# Minibinder variants against DinB

The target is the bacterial damage-inducible protein DinB.

Target sequence: MLSKDYRYFILEFPLKGENMKTIFHAFAKYNQSVNLSILELTEPLSEEQIMMKTKAFFPSIFETMFHNLLSDLFWLTRFKGVFPESKALAGSEVISLDLRGLKKEYEPEYKKLFQHRRQADETISQLIGEIDENQLNSAVKYKNFKGDEVEGLLWKILLQWFNHQTHHRGQISVLLDMIDVKNDYSSMMNRI

Starting binder sequence: MAKISPKTYRKVQEYVKIYMDEEDPKEAVQLIIEKLEEEGLTDIDEDELEEFILSALDKYIMI

Backbone model:
């Protein structure tokens, strides 16, 4: 006769009540791991390679990485107002960057993008580690890019944020293929 | 009927990419309108075009 213990296993599996927190820890871990892999692939490239333009809307590896970083820094700067007690944000150098002048900052030294990518990912990982389940279920207010106050559920914002990063990493994979740089970072399971 | 053509939509997105780092969003909007005028792509109400461009600037972070 088979044991009924499988029913207790099912009942105990959802015991913690922190299911979204676990998911976003996995996203943050994946995000930092893949971005490190992309940096390992892109830091040795010549300027000609990383700036090579295609017909894509974000036409080069550099431009795509720049846009992805800009989006992340936008959210980090908004989260400083949402989480005024955050140690991750208080210790972060990248949240002081002028987003509207960021492209000009890279003109003399495009490799600053690589350093800022690493710093942003460290900040993101630490910030996600500070957020609890109650906060994830809460609405937050922030200023959009044009300066208007908007409101959104924190978990929806984070989900869109990590999905956006993955979207552009897919574009970077194709651009790397176009310059014959082998890359393999599609698997999330191997990194969480 | 005043609606954004696909060509104007694509050109707005391209110019938003170029001008998104202007310190003043209103200056970015004006620069984009000037480029669209040079290309003959301003056949809708200017207030509606400004609102569309402002929305596109705001959404740029998310695309």
């Amino acid at each position: 006769m088979l044991s009924k213990d499988y029913r207790y296993f099912i009942l105990e599996f959802p015991l913690k009540g922190e299911n979204m927190k676990t998911i976003f820890h996995a996203f943050a871990k994946y995000n930092q791991s893949v971005n490190l892999s992309i940096l390992e692939l892109t830091e040795p490239l010549s300027e000609e390679q990383i700036m090579m333009k295609t017909k894509a809307f974000f036409p080069s590896i550099f431009e795509t990485m720049f846009h992805n970083l800009l989006s992340d820094l936008f959210w980090l700067t908004r989260f400083k107002g949402v989480f005024p007690e955050s140690k991750a944000l208080a210790g972060s150098e990248v949240i002081s960057l002028d987003l509207r002048g960021l492209k000009k900052e890279y003109e003399p030294e495009y490799k600053k993008l690589f350093q800022h990518r690493r710093q942003a990912d460290e900040t993101i990982s630490q910030l996600i580690g500070e957020i609890d389940e109650n906060q994830l279920n809460s609405a937050v207010k922030y200023k959009n890019f044009k300066g208007d106050e908007v409101e959104g559920l924190l978990w929806k914002i984070l989900l869109q944020w990590f999905n956006h990063q993955t979207h552009h990493r897919g574009q970077i994979s194709v651009l790397l293929d176009m310059i014959d740089v082998k890359n393999d970072y599609s698997s999330m399971m191997n990194r969480i | 009927m005043a609606k954004i053509s696909p060509k104007t939509y694509r050109k707005v997105q391209e110019y938003v990419k170029i001008y998104m780092d202007e310190e003043d969003p209103k200056e970015a909007v004006q620069l984009i309108i000037e480029k669209l005028e040079e290309e003959g792509l301003t056949d809708i109400d200017e207030d509606e075009l400004e609102e569309f461009i402002l929305s596109a600037l705001d959404k740029y972070i998310m695309i």

All structures and effects described here come from computational modelling, so they are plausible but untested predictions.

## p.Glu51Asp

Binder Glu51, in helix 3, has no steady contact with the target. Shortening it to aspartate is expected to leave affinity about the same. Asp51 also finds no partner, and the starting design is kept.

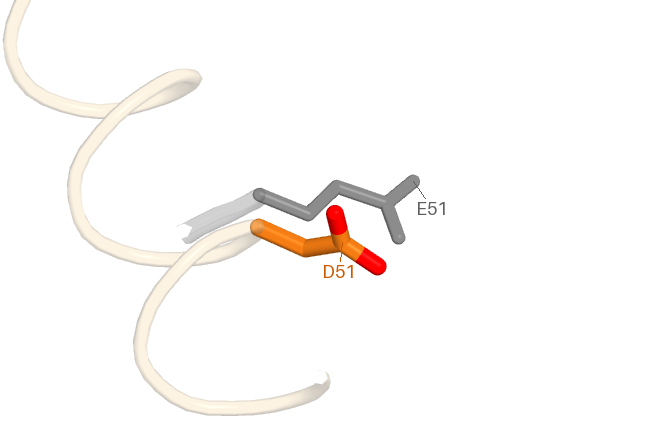
Close-up of p.Glu51Asp, with the old side chain gray and the new one orange; target residues, blue in these views, are too distant to appear. Here and below, any dashes link polar atoms that lie close in one sampled model; the description keeps to bonds found in a majority of the models.

## p.Pro25Glu/p.Met62Trp

Binder Pro25, in helix 2, touches target Arg100, while Met62, in helix 3, rests against target Trp75. The pair of substitutions is expected to reduce affinity and is dropped.

Glu25 lies against target Lys146, Trp62 adds Gln160 to the Trp75 contact, and binder Asp58 gains a hydrogen bond to Asn144. However, binder Ile61 loses target Leu70 and Phe145. That hydrophobic loss may outweigh the gains, though either substitution could be responsible.

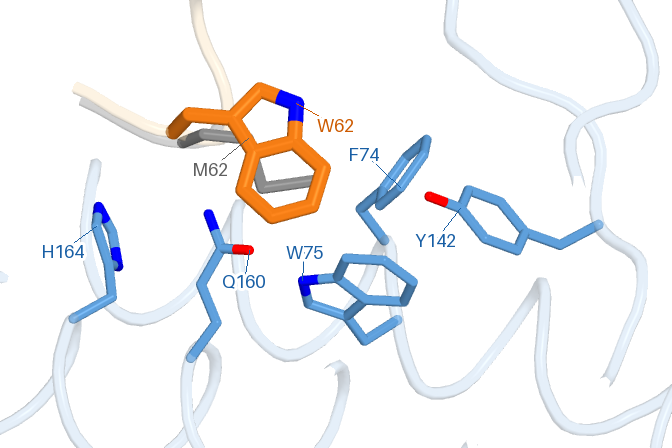
The p.Met62Trp site with target Phe74, Trp75, Tyr142, Gln160 and His164.

## p.Ile4Val/p.Arg10Lys

Neither binder Ile4, in the opening loop, nor Arg10, in helix 1, steadily touches the target. No appreciable change in affinity is expected. Both conservative replacements stay clear of DinB, and neither is carried forward.

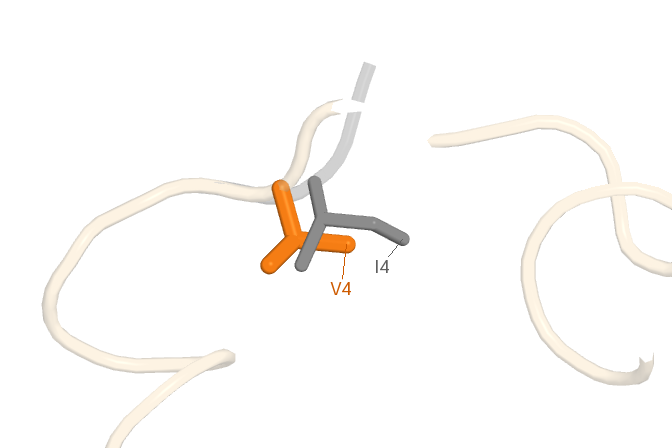
Close-up of p.Ile4Val, with no target residue near enough to draw.

## p.Gln13Glu/p.Lys17Ala/p.Asp21Met

In binder helix 1, Gln13 touches target Phe57, and Lys17 lies along Phe57 and Phe58 while hydrogen-bonding to the Phe57 backbone. Binder Asp21, in the following loop, touches target Arg100. This variant is expected to reduce affinity, so the starting design stands.

The model cannot place the binder reliably. Alanine lacks lysine's reach and its hydrogen-bonding side chain, a plausible cost, but the three effects cannot be separated.

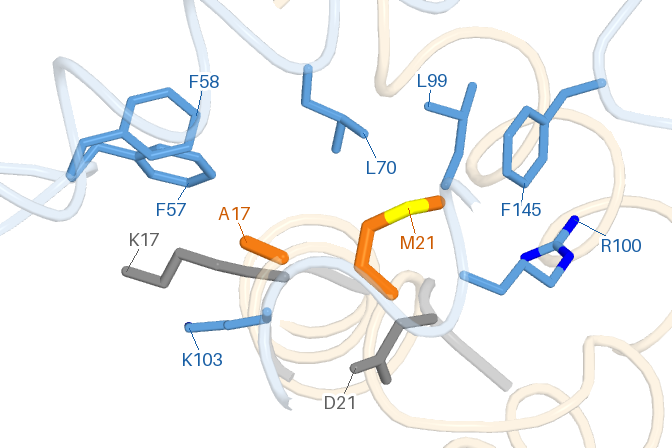
The p.Asp21Met and p.Lys17Ala sites with target residues including Phe57, Phe58, Leu70 and Arg100.

## p.Leu57Met/p.Ile63Met

Binder Leu57, in helix 3, only grazes target Phe145. The terminal Ile63 touches target Phe58 and hydrogen-bonds through its backbone to His168. Together, the methionines are expected to enhance affinity, making this the best design so far.

Binder Met57 settles against Phe145, and Met63 moves to target Phe57 while keeping the His168 bond. Long, flexible side chains may fit these rings better. The binder's loop also shifts: Met20 loses Leu70, both Met20 and Asp21 leave Arg100, Asp21 bonds to the backbones of Gly101 and Lys103, and Glu22 meets Lys104.

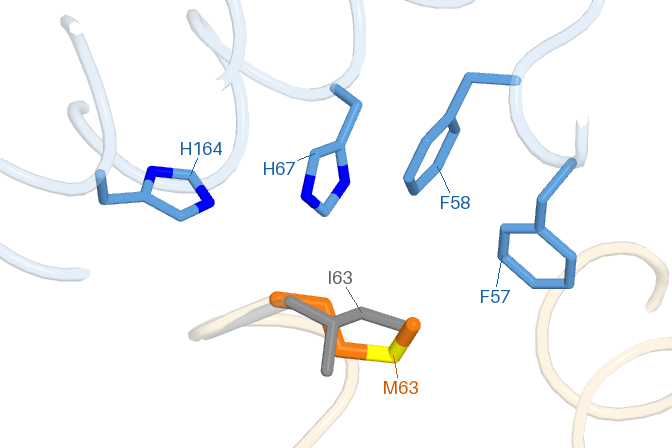
The p.Ile63Met site with target Phe57, Phe58, His67 and His164.

## p.Glu22Asp/p.Leu54Ile

Binder loop residue Glu22 forms a salt bridge with target Lys104, and Leu54, in helix 3, touches target Lys146. Expected affinity is essentially unchanged. Asp22 and Ile54 preserve these interactions, probably because charge and hydrophobic character are conserved. Neither is adopted.

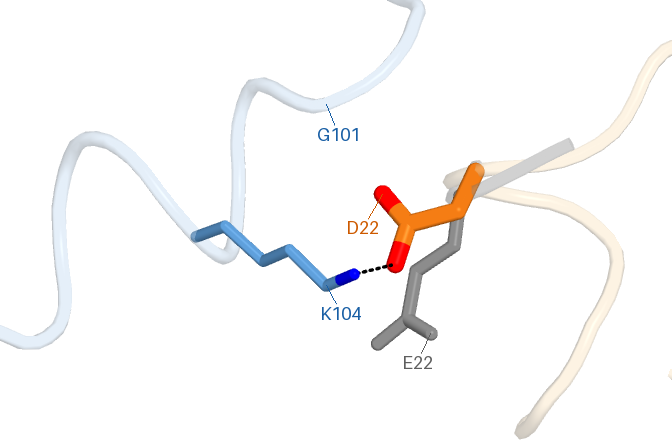
The p.Glu22Asp site with target Gly101 and Lys104.

## p.Pro25Ser/p.Met63Leu

Binder Pro25 now rests against target Phe145, while Met63 touches target Phe57 and bonds to His168 through its backbone. The variant is expected to reduce affinity sharply and is discarded.

No dependable binding arrangement emerges. Serine gives up proline's rigidity and nonpolar ring, and branched leucine may fit Phe57 less well than methionine. Either could contribute.

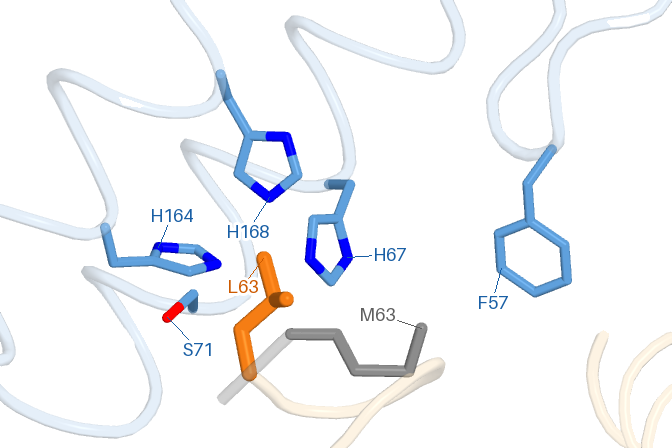
The p.Met63Leu site, with the variant laid onto the earlier design's pose, near target Phe57, His67, His164 and His168.

## p.Met63Val

Here only binder Met63, the partner of target Phe57 and His168, changes. Valine is expected to reduce affinity, so methionine stays.

Val63 keeps the backbone bond to His168 but loses Phe57, suggesting that side-chain reach matters. Elsewhere, binder Ile61 gains a backbone bond to target His164, and Asp21 loses its bond to Lys103.

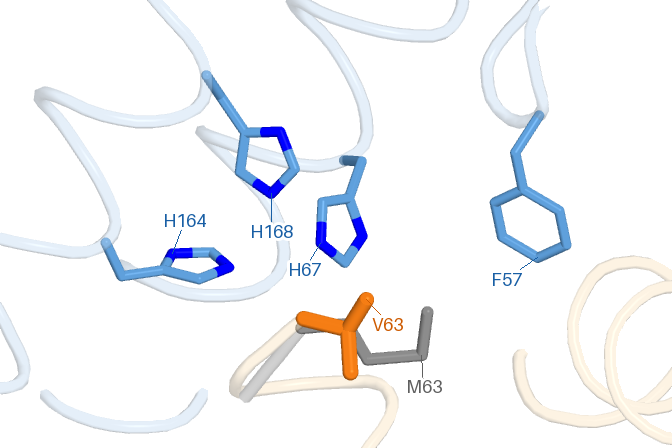
The p.Met63Val site with target Phe57, His67, His164 and His168.

## p.Asp21Thr

Binder Asp21 shares a backbone-to-backbone hydrogen bond with target Gly101 and also bonds to the Lys103 backbone. Threonine is expected to enhance affinity, and this becomes the best design so far.

Thr21 keeps the Gly101 bond and trades Lys103 for contact with target Leu70. A small, uncharged side chain with a methyl group likely suits this hydrophobic spot better than a carboxylate.

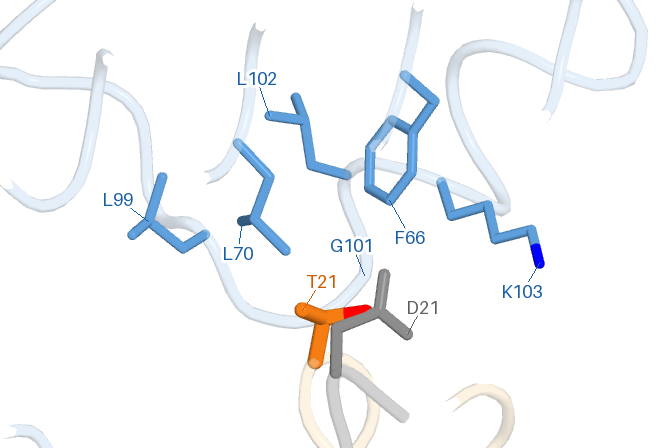
The p.Asp21Thr site with target residues including Phe66, Leu70, Gly101 and Lys103.

## p.Met20Ile/p.Leu54Tyr

Binder Met20, at the end of helix 1, touches target Phe145, and Leu54 touches target Lys146. Enhanced affinity is expected, and both substitutions are carried forward.

Ile20 retains Phe145, while Tyr54 spans Phe145 and Lys146. Binder Ile61 regains Phe145, Thr21 reaches Phe66, and Glu51 lies against Lys146. Fuller enclosure of the Phe145 ring may explain the gain, although neither substitution is tested alone.

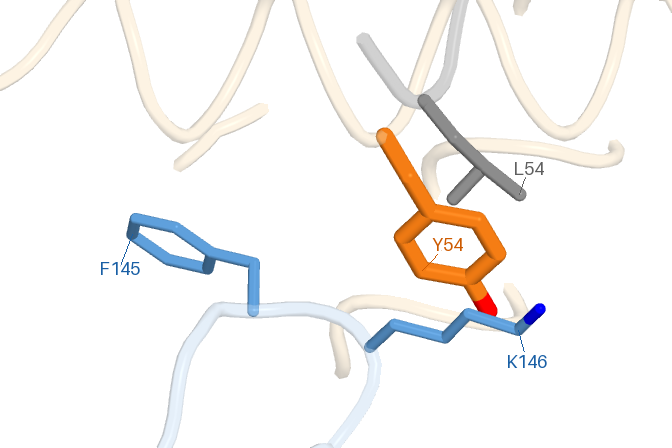
The p.Leu54Tyr site with target Phe145 and Lys146.

## p.Thr21Met/p.Asp58Leu

Binder Thr21 touches target Phe66 and Leu70 and bonds to Gly101. Asp58, in helix 3, lies against target Asn144 and hydrogen-bonds to the Phe145 backbone. A large reduction in affinity is expected, and the pair is set aside.

Met21 keeps Leu70 and Gly101 but exchanges Phe66 for Leu99. Leu58 has no lasting target contact, binder Tyr54 loses Phe145, and Glu51 no longer lies against Lys146. Leucine cannot replace aspartate's hydrogen bond, which may loosen this region, though Met21 could share the blame.

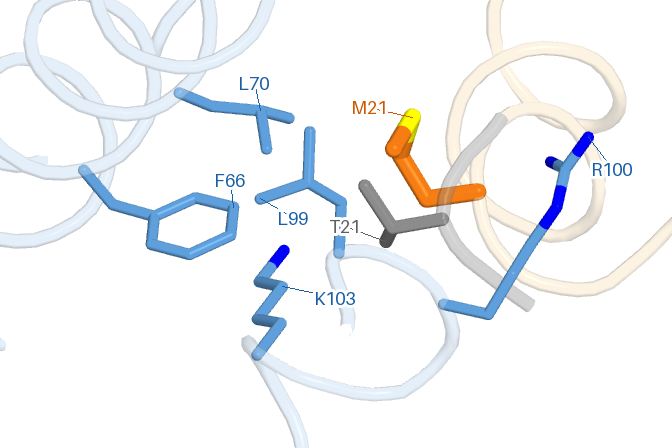
The p.Thr21Met site with target Phe66, Leu70, Leu99, Arg100 and Lys103.

## p.Asp24Glu/p.Ser55Glu

Binder loop residue Asp24 forms a salt bridge with target Arg100, whereas Ser55, in helix 3, has no steady partner. Affinity is expected to hold roughly level, and the best design so far is unchanged.

Glu24 keeps the bridge and also rests against Arg100, Glu55 stays free, and binder Glu51 loses its close fit against Lys146. Either acid seems adequate beside Arg100.

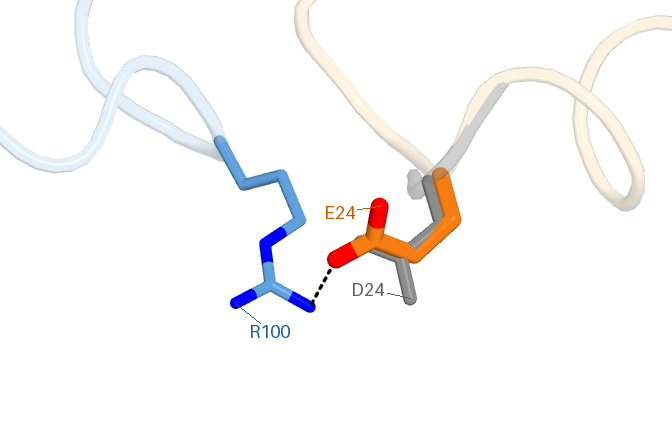
The p.Asp24Glu site with target Arg100.

## p.Gln13Met/p.Ala28Val/p.Glu51Asp

Binder Gln13 touches target Phe57, Ala28 in helix 2 has no steady target contact, and Glu51 lies against target Lys146 in a salt bridge. The combination is expected to enhance affinity and becomes the best design so far.

Met13 still touches Phe57, Val28 remains off the interface, and Asp51 keeps only the salt bridge. These contacts do not explain the gain. Methionine may suit the ring better, or valine may steady the binder's fold. Asp51 alone made little difference earlier, when that position had no partner.

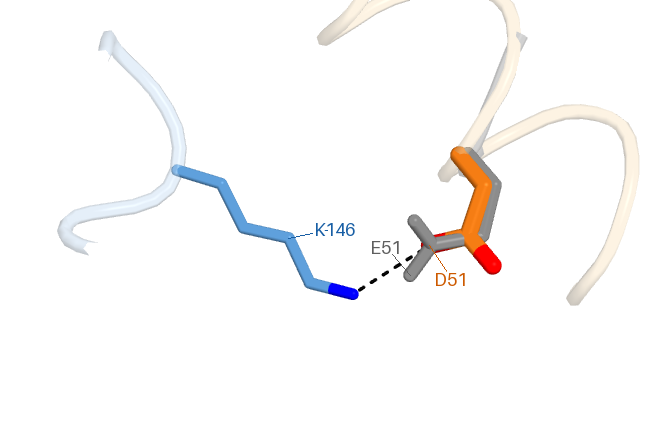
The p.Glu51Asp site with target Lys146.

## p.Asp58Glu/p.Tyr60Val

Binder Asp58 touches target Asn144 and bonds to the Phe145 backbone, while Tyr60, also in helix 3, rests against target Phe57, Phe58 and His67. These substitutions are expected to reduce affinity and are not kept.

Glu58 preserves its interactions, adds contact with Phe145 and forms a salt bridge with target Arg78. Val60 makes only a backbone bond to His67. Binder Ile20 gains Phe74, but Thr21 slips off Phe66, Glu22 off Lys104 and Met62 off Gln160. Losing tyrosine's broad aromatic surface is the likelier cost, though it is not isolated.

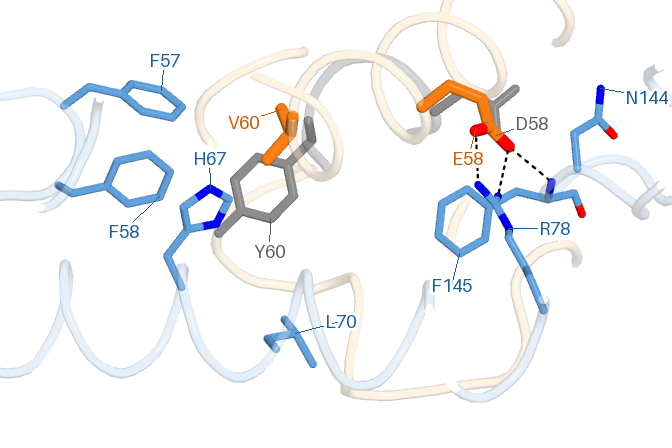
The p.Asp58Glu and p.Tyr60Val sites with target residues including Phe57, Phe58, His67, Arg78 and Phe145.

## p.Tyr54Met/p.Met62Leu/p.Met63Gln

Binder Tyr54 spans target Phe145 and Lys146, and Met62 touches Trp75 and Gln160. Met63 touches target Phe57, with backbone bonds to His67, His164 and His168. Reduced affinity is expected, so none of the three is adopted.

Met54 keeps both partners, Leu62 loses Gln160, and Gln63 loses Phe57 and His67. Binder Asp58 gains a salt bridge with Arg78, but Ile20, Thr21 and Ile61 lose Phe145, Phe66 and Leu70, respectively. Thinner hydrophobic contact probably contributes, and the loss of Phe57 echoes the valine variant at binder position 63.

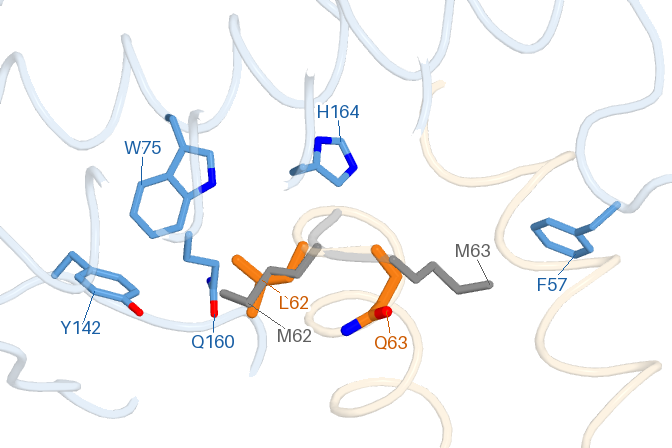
The p.Met63Gln and p.Met62Leu sites with target Phe57, Trp75, Tyr142, Gln160 and His164.

## The final design

The best design overall combines p.Gln13Met/p.Met20Ile/p.Asp21Thr/p.Ala28Val/p.Glu51Asp/p.Leu54Tyr/p.Leu57Met/p.Ile63Met. Its interface is confidently modelled, and its affinity is expected to be far greater than that of the starting design.

Final binder sequence: MAKISPKTYRKVMEYVKIYITEEDPKEVVQLIIEKLEEEGLTDIDEDELEDFIYSAMDKYIMM

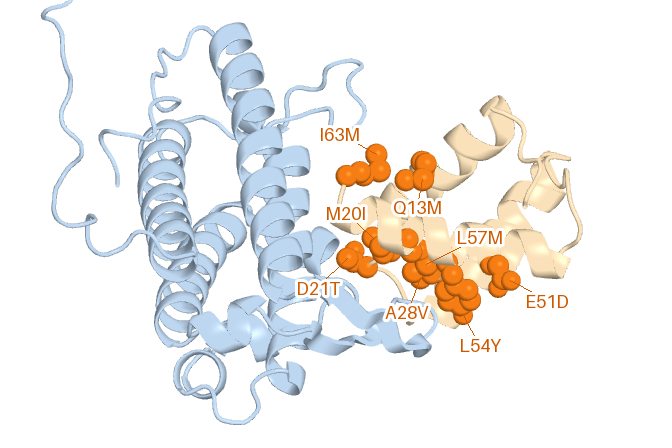
The final complex, with the target pale blue, the binder pale orange and side chains that differ from the start shown as orange spheres.

## What DinB wants from a binder

The predictions favor nonpolar and aromatic coverage of two target regions. Around target Phe57 and Phe58, they favor binder Met13, the long Lys17, aromatic Tyr60 and flexible Met63. Around target Phe145, they favor binder Ile20, Pro25, Tyr54, Met57 and Ile61. Ile61 also reaches target Leu70 and Phe74, Met62 covers Trp75, and the compact Thr21 suits Phe66 and Leu70.

Polar interactions complete the modelled interface. Binder Asp58 bonds to the target Phe145 backbone, and the backbones of binder residues 21, 61 and 63 bond to target Gly101, Ser71 and the histidines, respectively. Acids at binder positions 22, 24 and 51 pair with target Lys104, Arg100 and Lys146, and either aspartate or glutamate appears acceptable.

The clearest substitution to avoid is valine at binder position 63. With less certainty, because they were tested in combinations, the predictions also disfavor replacing Pro25, shortening Lys17 or Tyr60, and putting methionine at 21, leucine at 58, tryptophan or leucine at 62, or leucine or glutamine at 63. New salt bridges do not appear to make up for lost hydrophobic contact.